The target is a DUF3775 domain-containing protein from an unclassified Leptolyngbya.

Target sequence: MTPATETLTDNSHLLPIANFTDSPQSMALAEKFGDRDLSKLTHTDQSALVLILAKLIYRNHIQKPIDIWEAAEQAIAEDEDQTSDDMGTALGLLEGIDPDDAIGLIQFLVQ

Starting antibody Fv, with heavy (HC) and light (LC) chains each numbered sequentially: VH: EVQLEQSGAELMKPGASVKISCKATGYTVTNGTTEWIKQRPGHSLEWIGEIYAGRDYTYYNEKVKGKVTFTADASSNTAYMQLSSLTSEDSAVYYCARPVSFKGYWGQGTTLTVSS VL: DIELTQSPATLSVTPGDSVSLSCRASQSVGDDLHWYQQKSHESPRLLIKYASILMSGIPSRFSGSGSGTDFTLSINSVETEDFGVYFCQQKFDEPYTFGGGTKLDIK

Predicted complex (target, then binder):
Amino acid sequence: MTPATETLTDNSHLLPIANFTDSPQSMALAEKFGDRDLSKLTHTDQSALVLILAKLIYRNHIQKPIDIWEAAEQAIAEDEDQTSDDMGTALGLLEGIDPDDAIGLIQFLVQ
Amino acid sequence: EVQLEQSGAELMKPGASVKISCKATGYTVTNGTTEWIKQRPGHSLEWIGEIYAGRDYTYYNEKVKGKVTFTADASSNTAYMQLSSLTSEDSAVYYCARPVSFKGYWGQGTTLTVSS
Amino acid sequence: DIELTQSPATLSVTPGDSVSLSCRASQSVGDDLHWYQQKSHESPRLLIKYASILMSGIPSRFSGSGSGTDFTLSINSVETEDFGVYFCQQKFDEPYTFGGGTKLDIK
Repeated sequence: MTPATETLTDNSHLLPIANFTDSPQSMALAEKFGDRDLSKLTHTDQSALVLILAKLIYRNHIQKPIDIWEAAEQAIAEDEDQTSDDMGTALGLLEGIDPDDAIGLIQFLVQ
Repeated sequence: EVQLEQSGAELMKPGASVKISCKATGYTVTNGTTEWIKQRPGHSLEWIGEIYAGRDYTYYNEKVKGKVTFTADASSNTAYMQLSSLTSEDSAVYYCARPVSFKGYWGQGTTLTVSS
Repeated sequence: DIELTQSPATLSVTPGDSVSLSCRASQSVGDDLHWYQQKSHESPRLLIKYASILMSGIPSRFSGSGSGTDFTLSINSVETEDFGVYFCQQKFDEPYTFGGGTKLDIK
């Protein structure tokens, strides 16, 4: 345990991505944008990701799967100007994510 | 940047089979959906169907069931459409495309001519 | 299958004219209606997604409107590079059908 006191104030109850999923895509997202809280993505971006991942899961369950970019368009096309430029990078890191891993990533995002 | 490069023009005889390729650059072809579209000269666009190989999903327009088969190969990053039992009705330009949400990238088209 | 009826089939105009192209669906497709431009010997190019969202790099003289069954593509002050064929496509339900197209010709 390092005495990493400076980063535990408001979000000390948050768990790292590894507690929720072992998907390479989810780990790459957390590495890029901050483990535990994705601090380098806006709250709007994080909320949009929850919608996008839910669409991807739903389409898989009805046996009409779509990719992450299709899910993004269906979930937030009218509101694309509300998300940051980093959202494109985030979606690229999530390409190929398994729907079962998307469940774990949602749990991480809403903890 | 995403690019879709299709195989060259084909001149075929009736009854033969042909396999049209669509090589993707800038993403992994099995991580998304590839659509196939037919356009006969002077006609509108006809959606043939789609494949999402990473999810083991295909959909064929009822008009082409039994005529076309979609596959994808991860090692070459290429999607394929095979047409069987060719007739003159199959003479067209065939496109592969990414879905609308991925900016609607299209291949350059593959011209198929079926002639006796 | 959802049928898309485009009208008119051909529209002859002079550069500078403003035009509207119609696409009517046989049943509601919500806003899952997309517009393409195809010039001679080229692949189709996506202009407008989801009825009204203009694609990046497409001139602002293009706009789309409508929902449900009735959709319109508008071109304000047509330019010479706009001549070609315009298609609508629905992606509400498979098969994702296209309309028959509207040819935009010079006078």

Every structure and binding outcome here comes from computation, not experiment.

If a mutant with serine in place of HC Asn31 and aspartate in place of HC Ser101 were built, would it outbind the starting design?

Probably not; it is predicted to fall far short. In CDR-H3, Ser101 hydrogen-bonds to the backbone of target Trp69 and Glu70, whereas aspartate only rests against Trp69 and brings negative charge to an acidic helix. HC position 31 also trades target Gly96 for Glu95, so neither substitution can be blamed alone.

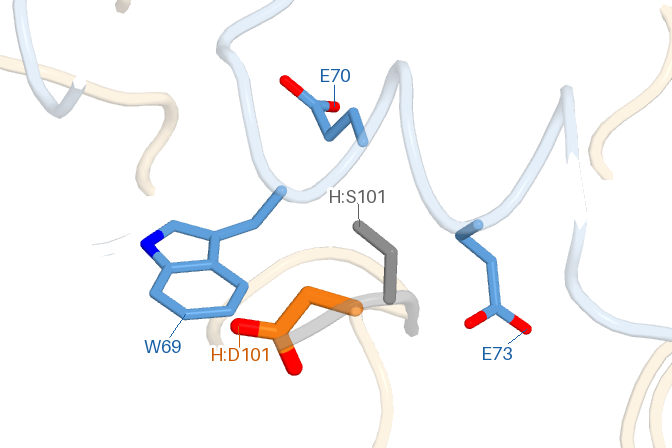
Aspartate (orange) in place of HC Ser101 (gray), with target Trp69, Glu70 and Glu73 (blue). Each close-up shows one of several predicted models, with close polar atoms joined by dashes; the text counts only contacts that most of the models share.

Consider isoleucine in place of HC Thr30 and serine in place of HC Gly104. Do they raise, lower or preserve binding?

They raise predicted binding, and this mutant becomes the working design. Neither position touches the target steadily, before or after. HC Phe102 gains contact with target Glu73, which may reflect an indirect effect on loop shape.

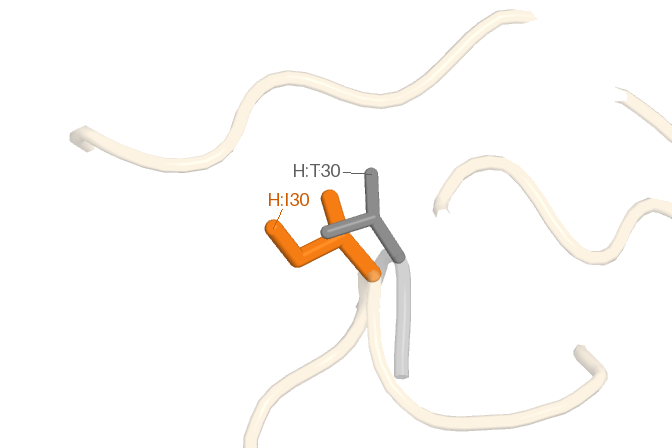
Isoleucine in place of HC Thr30, with no target residue near enough to draw.

Is binding preserved with tyrosine in place of both HC Thr33 and LC Asp93?

No, computed binding drops sharply. Thr33, in CDR-H1, hydrogen-bonds to target Glu70 and, through its backbone, to Asp67. Tyrosine bonds instead to target Lys64 and the Pro65 backbone. LC position 93 has no steady contact either way, so the lost threonine bonds are the likelier cause.

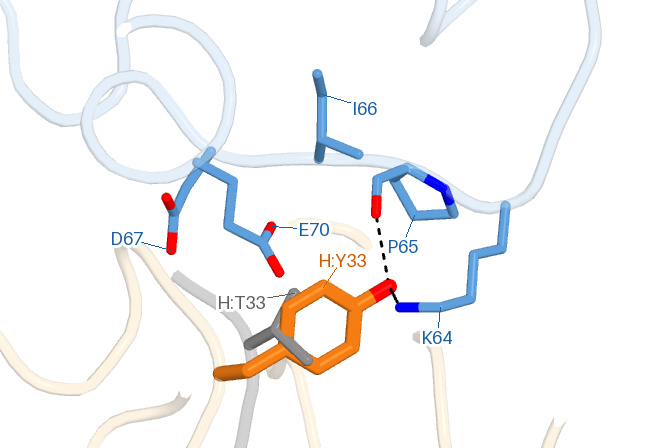
Tyrosine in place of HC Thr33, with target Lys64, Pro65, Asp67 and Glu70.

Do alanine in place of LC Asp93 and asparagine in place of LC Glu94 weaken or strengthen binding?

Neither; the prediction holds steady, and they are not kept. Position 93 still has no lasting contact, and position 94 loses its contact with target Lys64, suggesting that these CDR-L3 side chains contribute little.

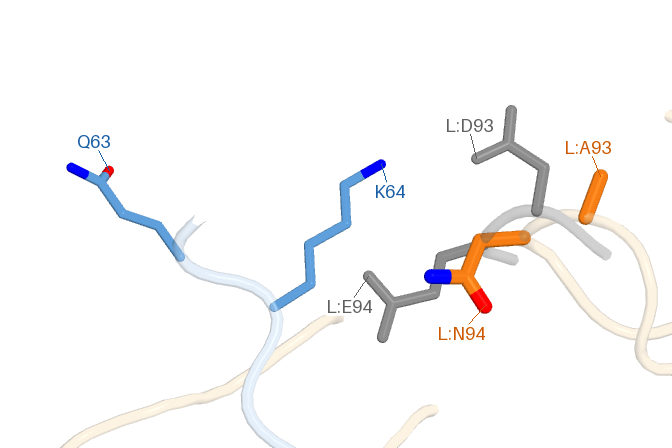
Alanine and asparagine in place of LC Asp93 and Glu94, with target Gln63 and Lys64.

Is leucine in place of HC Gly32 bad news for binding?

No, good news: predicted binding rises, and leucine joins the working design. Glycine only grazes target Asp67, while leucine lies against Asp67, Trp69 and Glu95. Its nonpolar side chain probably fills vacant space beside the tryptophan ring.

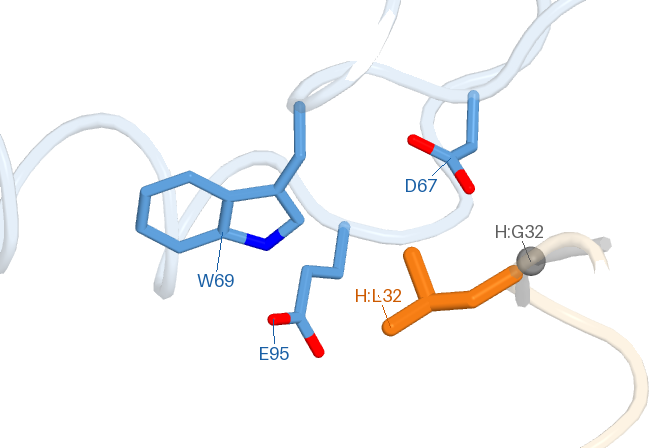
Leucine in place of HC Gly32, with target Asp67, Trp69 and Glu95.

Would a mutant with serine in place of LC Tyr50 beat the working design?

Probably not; they are predicted to be about even, so tyrosine stays. Its ring, in CDR-L2, lies against target Glu73 and Ala77. Serine hydrogen-bonds to Glu73 instead, which may offset the lost packing.

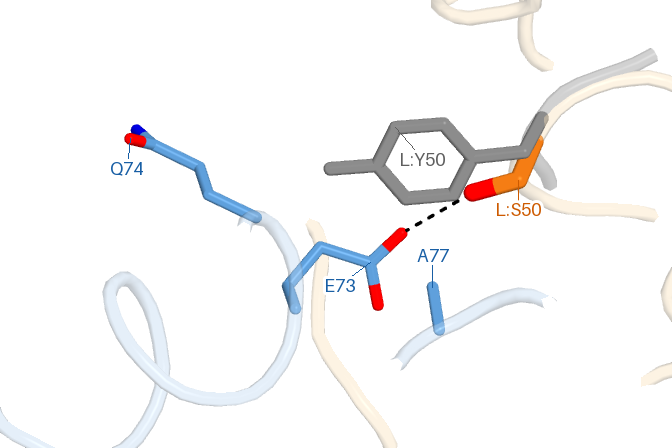
Serine in place of LC Tyr50, with target Glu73, Gln74 and Ala77.

Take arginine in place of HC Ser101 and lysine in place of LC Asp31. Does binding rise, fall or hold?

It falls in the model. Ser101 now only brushes target Trp69 and Glu73; arginine forms a salt bridge with target Glu80, and lysine turns a like-charge pairing with target Glu78 into a second bridge. However, HC Phe102 loses its backbone hydrogen bond to target Glu73, and HC Glu35 comes near the like-charged target Glu70. The new bridges may not repay the altered fit.

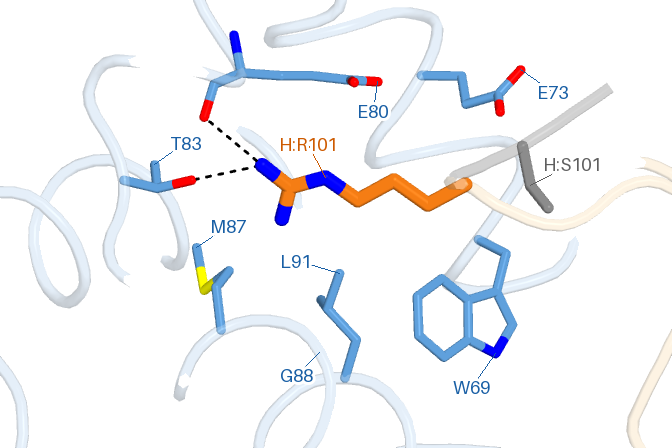
Arginine in place of HC Ser101, with target residues including Trp69, Glu73 and Glu80.

Does binding hold up with arginine in place of HC Tyr52 and serine in place of HC Arg98?

No, it is predicted to be greatly reduced. Tyr52, in CDR-H2, covers target Pro65, Ile66 and Asp67, and Arg98, in CDR-H3, forms a salt bridge with that same aspartate. Losing both plausibly removes an anchor, but the mutant cannot be placed reliably, so its contacts are unknown.

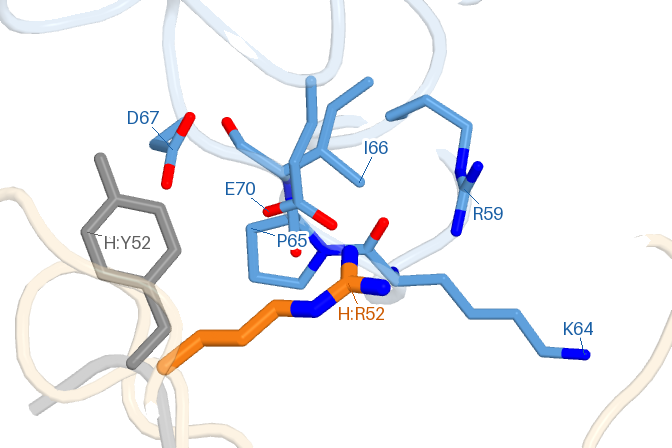
Arginine in place of HC Tyr52, overlaid on the working design's pose, with target Pro65, Ile66 and Asp67.

Does histidine in place of HC Arg55 weaken or strengthen binding?

It weakens predicted binding. This CDR-H2 arginine hydrogen-bonds to target Asn60, pairs with Asp98 and lies along target Pro65 and Pro99. Histidine keeps only the Pro65 contact, probably because it is shorter and mostly uncharged.

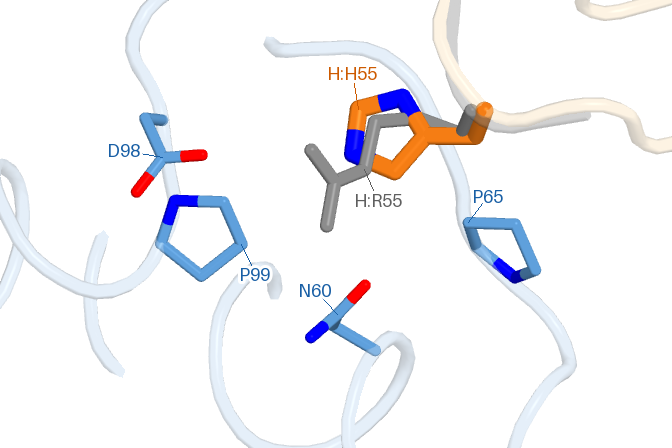
Histidine in place of HC Arg55, with target Asn60, Pro65, Asp98 and Pro99.

Are tyrosine in place of HC Arg55 and histidine in place of HC Pro99 bad news?

Yes, modelled binding suffers badly. Tyrosine touches target Asn60 and both target prolines and hydrogen-bonds to the Ile97 backbone, but lacks the salt bridge to Asp98. In CDR-H3, histidine gives up proline's contact with target Glu70 and scarcely reaches Trp69. Both losses may contribute.

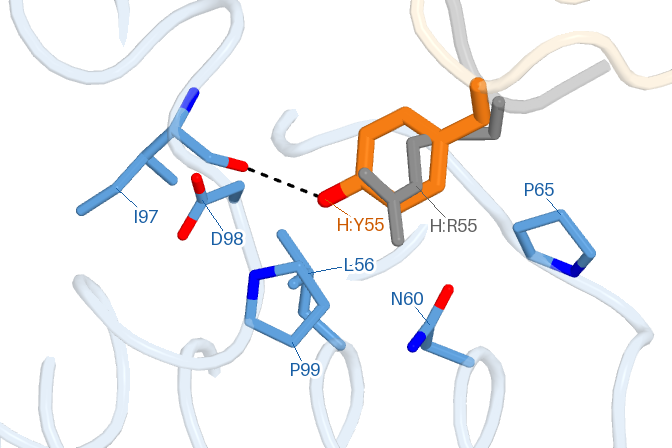
Tyrosine in place of HC Arg55, with target Asn60, Pro65, Ile97, Asp98 and Pro99.

If built, would a mutant with tyrosine in place of HC Pro99 outbind the working design?

Probably not; it is expected to fall short. Tyrosine meets target Trp69 and hydrogen-bonds to Glu73, but leaves Glu70. Proline's compact, rigid ring may shape the loop in a way that these new contacts cannot replace.

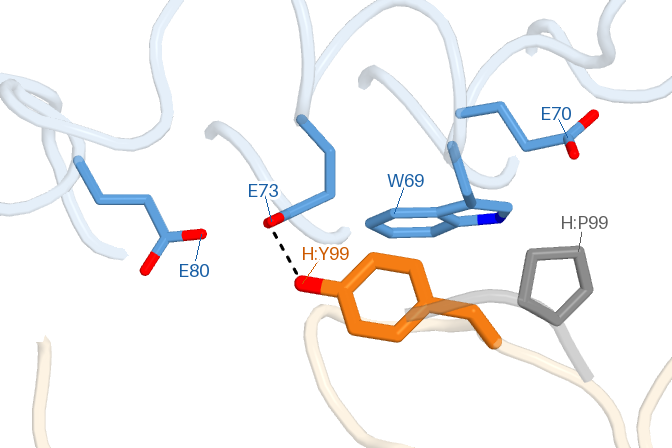
Tyrosine in place of HC Pro99, with target Trp69, Glu70, Glu73 and Glu80.

Consider asparagine in place of HC Leu32 and serine in place of LC Asp31. Is binding raised, lowered or preserved?

Lowered, by prediction. Asparagine hydrogen-bonds to target Glu95 but gives up leucine's packing against Asp67 and Trp69. Serine removes a negative charge near target Glu78, which should be harmless, so the lost leucine is the likelier cause.

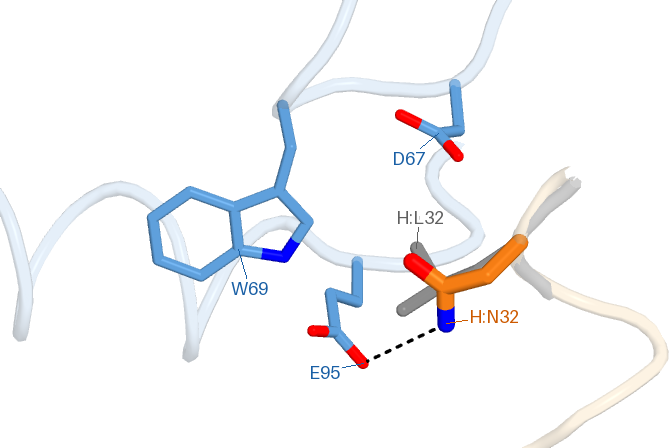
Asparagine in place of HC Leu32, with target Asp67, Trp69 and Glu95.

Is binding preserved with glutamine in place of LC Tyr50?

Yes, computed binding is essentially unchanged, and tyrosine stays. Like serine, glutamine exchanges the ring's packing for a hydrogen bond to target Glu73. Both mutants also lose the backbone bond from HC Phe102 to Glu73, so that loss alone seems tolerable.

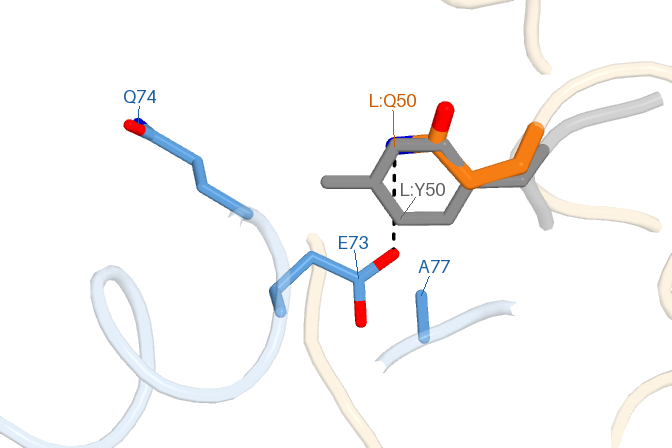
Glutamine in place of LC Tyr50, with target Glu73, Gln74 and Ala77.

Does proline in place of HC Val100 strengthen or weaken binding?

Neither, according to the model, and valine is retained. Both residues only skim target Glu73, so there seems little to gain or lose in the exchange.

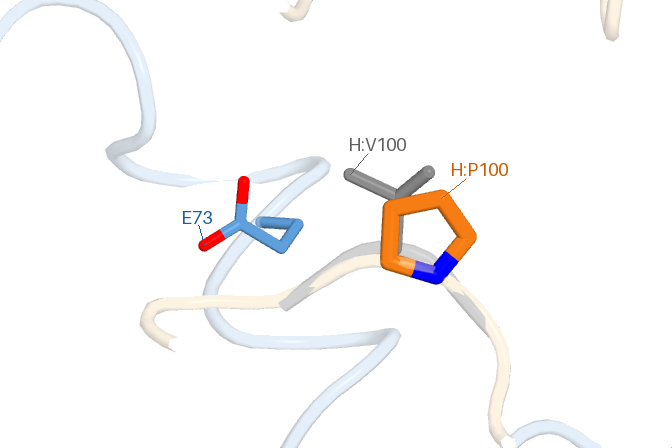
Proline in place of HC Val100, with target Glu73.

Do glycine in place of HC Tyr52 and asparagine in place of HC Ser101 spell trouble?

Yes, predicted binding suffers. Glycine loses the ring's hold on target Pro65, Ile66 and Asp67, while asparagine settles against target Trp69. HC Arg55 leaves target Asn60, Asp98 and Pro99 for Ile66, Glu70 and the Pro65 backbone, perhaps moving into the vacated space. That points toward the missing tyrosine, though neither substitution is tested alone.

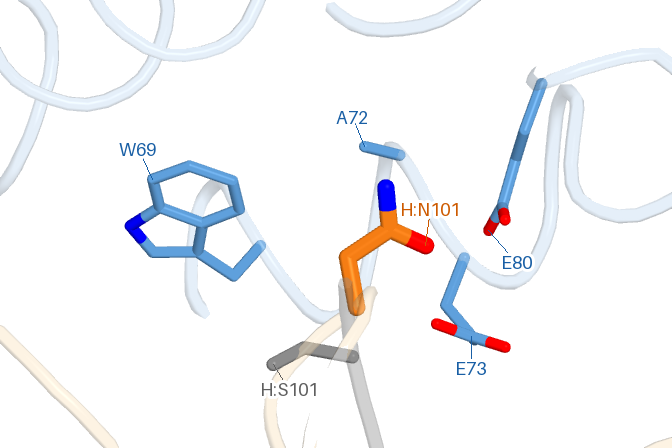
Asparagine in place of HC Ser101, with target Trp69, Ala72, Glu73 and Glu80.

Would histidine in place of HC Pro99, on its own, beat the working design?

Probably not; it is predicted to bind less well. Histidine again gives up target Glu70 and hardly reaches Trp69. As with tyrosine, a larger aromatic ring seems a poor replacement for proline.

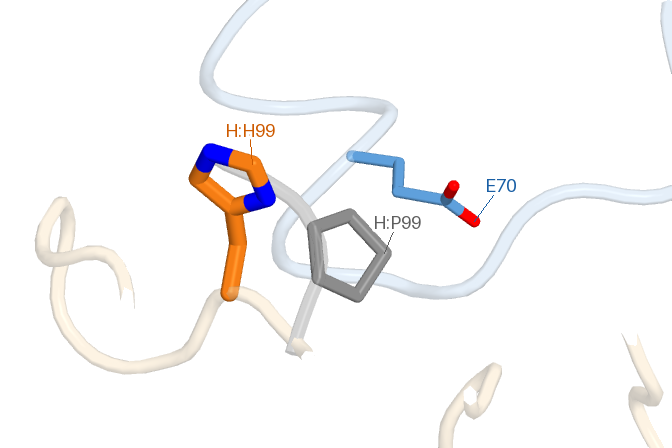
Histidine in place of HC Pro99, with target Glu70.

Consider arginine in place of HC Ser101 alone. Does it raise, lower or preserve binding?

It lowers computed binding. Where serine makes only glancing contact, arginine engages target Glu73 and forms a salt bridge with Glu80. Yet HC Pro99 loses target Glu70, HC Glu35 nears that same acid, and HC Phe102 loses its backbone bond. The long side chain appears to unsettle its neighbours.

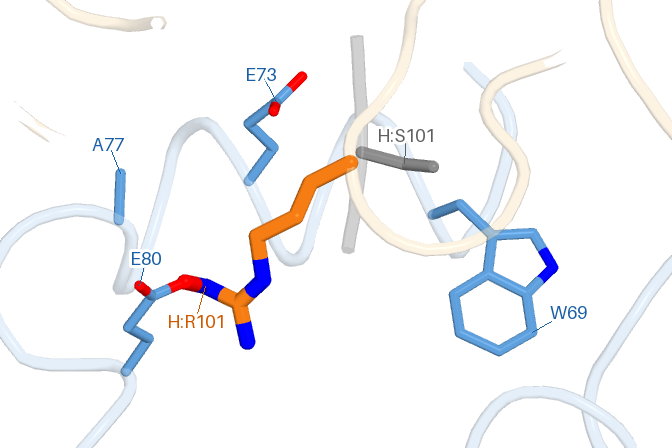
Arginine in place of HC Ser101, with target Trp69, Glu73, Ala77 and Glu80.

Which design comes out best overall?

It carries isoleucine in place of HC Thr30, leucine in place of HC Gly32 and serine in place of HC Gly104, and is predicted to bind far better than the starting design.

Final sequence: VH: EVQLEQSGAELMKPGASVKISCKATGYTVINLTTEWIKQRPGHSLEWIGEIYAGRDYTYYNEKVKGKVTFTADASSNTAYMQLSSLTSEDSAVYYCARPVSFKSYWGQGTTLTVSS VL: DIELTQSPATLSVTPGDSVSLSCRASQSVGDDLHWYQQKSHESPRLLIKYASILMSGIPSRFSGSGSGTDFTLSINSVETEDFGVYFCQQKFDEPYTFGGGTKLDIK

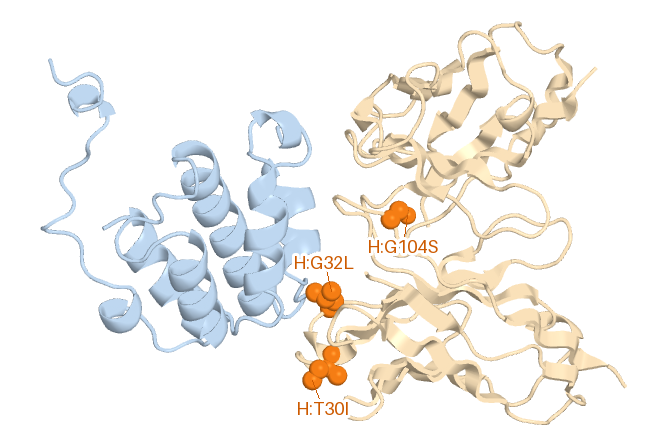
The final complex, with the target pale blue, the binder pale orange and the substituted side chains as orange spheres.

What does this target want from a binder?

The predictions favor a heavy chain fitted closely around target Pro65 to Glu70: nonpolar leucine at HC 32, a small hydrogen-bonding threonine at HC 33, an aromatic ring at HC 52 and compact proline at HC 99. They also favor arginine at HC 55, and probably HC 98, paired with target Asp98 and Asp67 respectively. LC 50, 93 and 94 and HC 100 tolerate some change. The predictions argue against aromatic rings at HC 99 and charged side chains at HC 101; even on this acidic surface, an extra salt bridge does not guarantee a gain.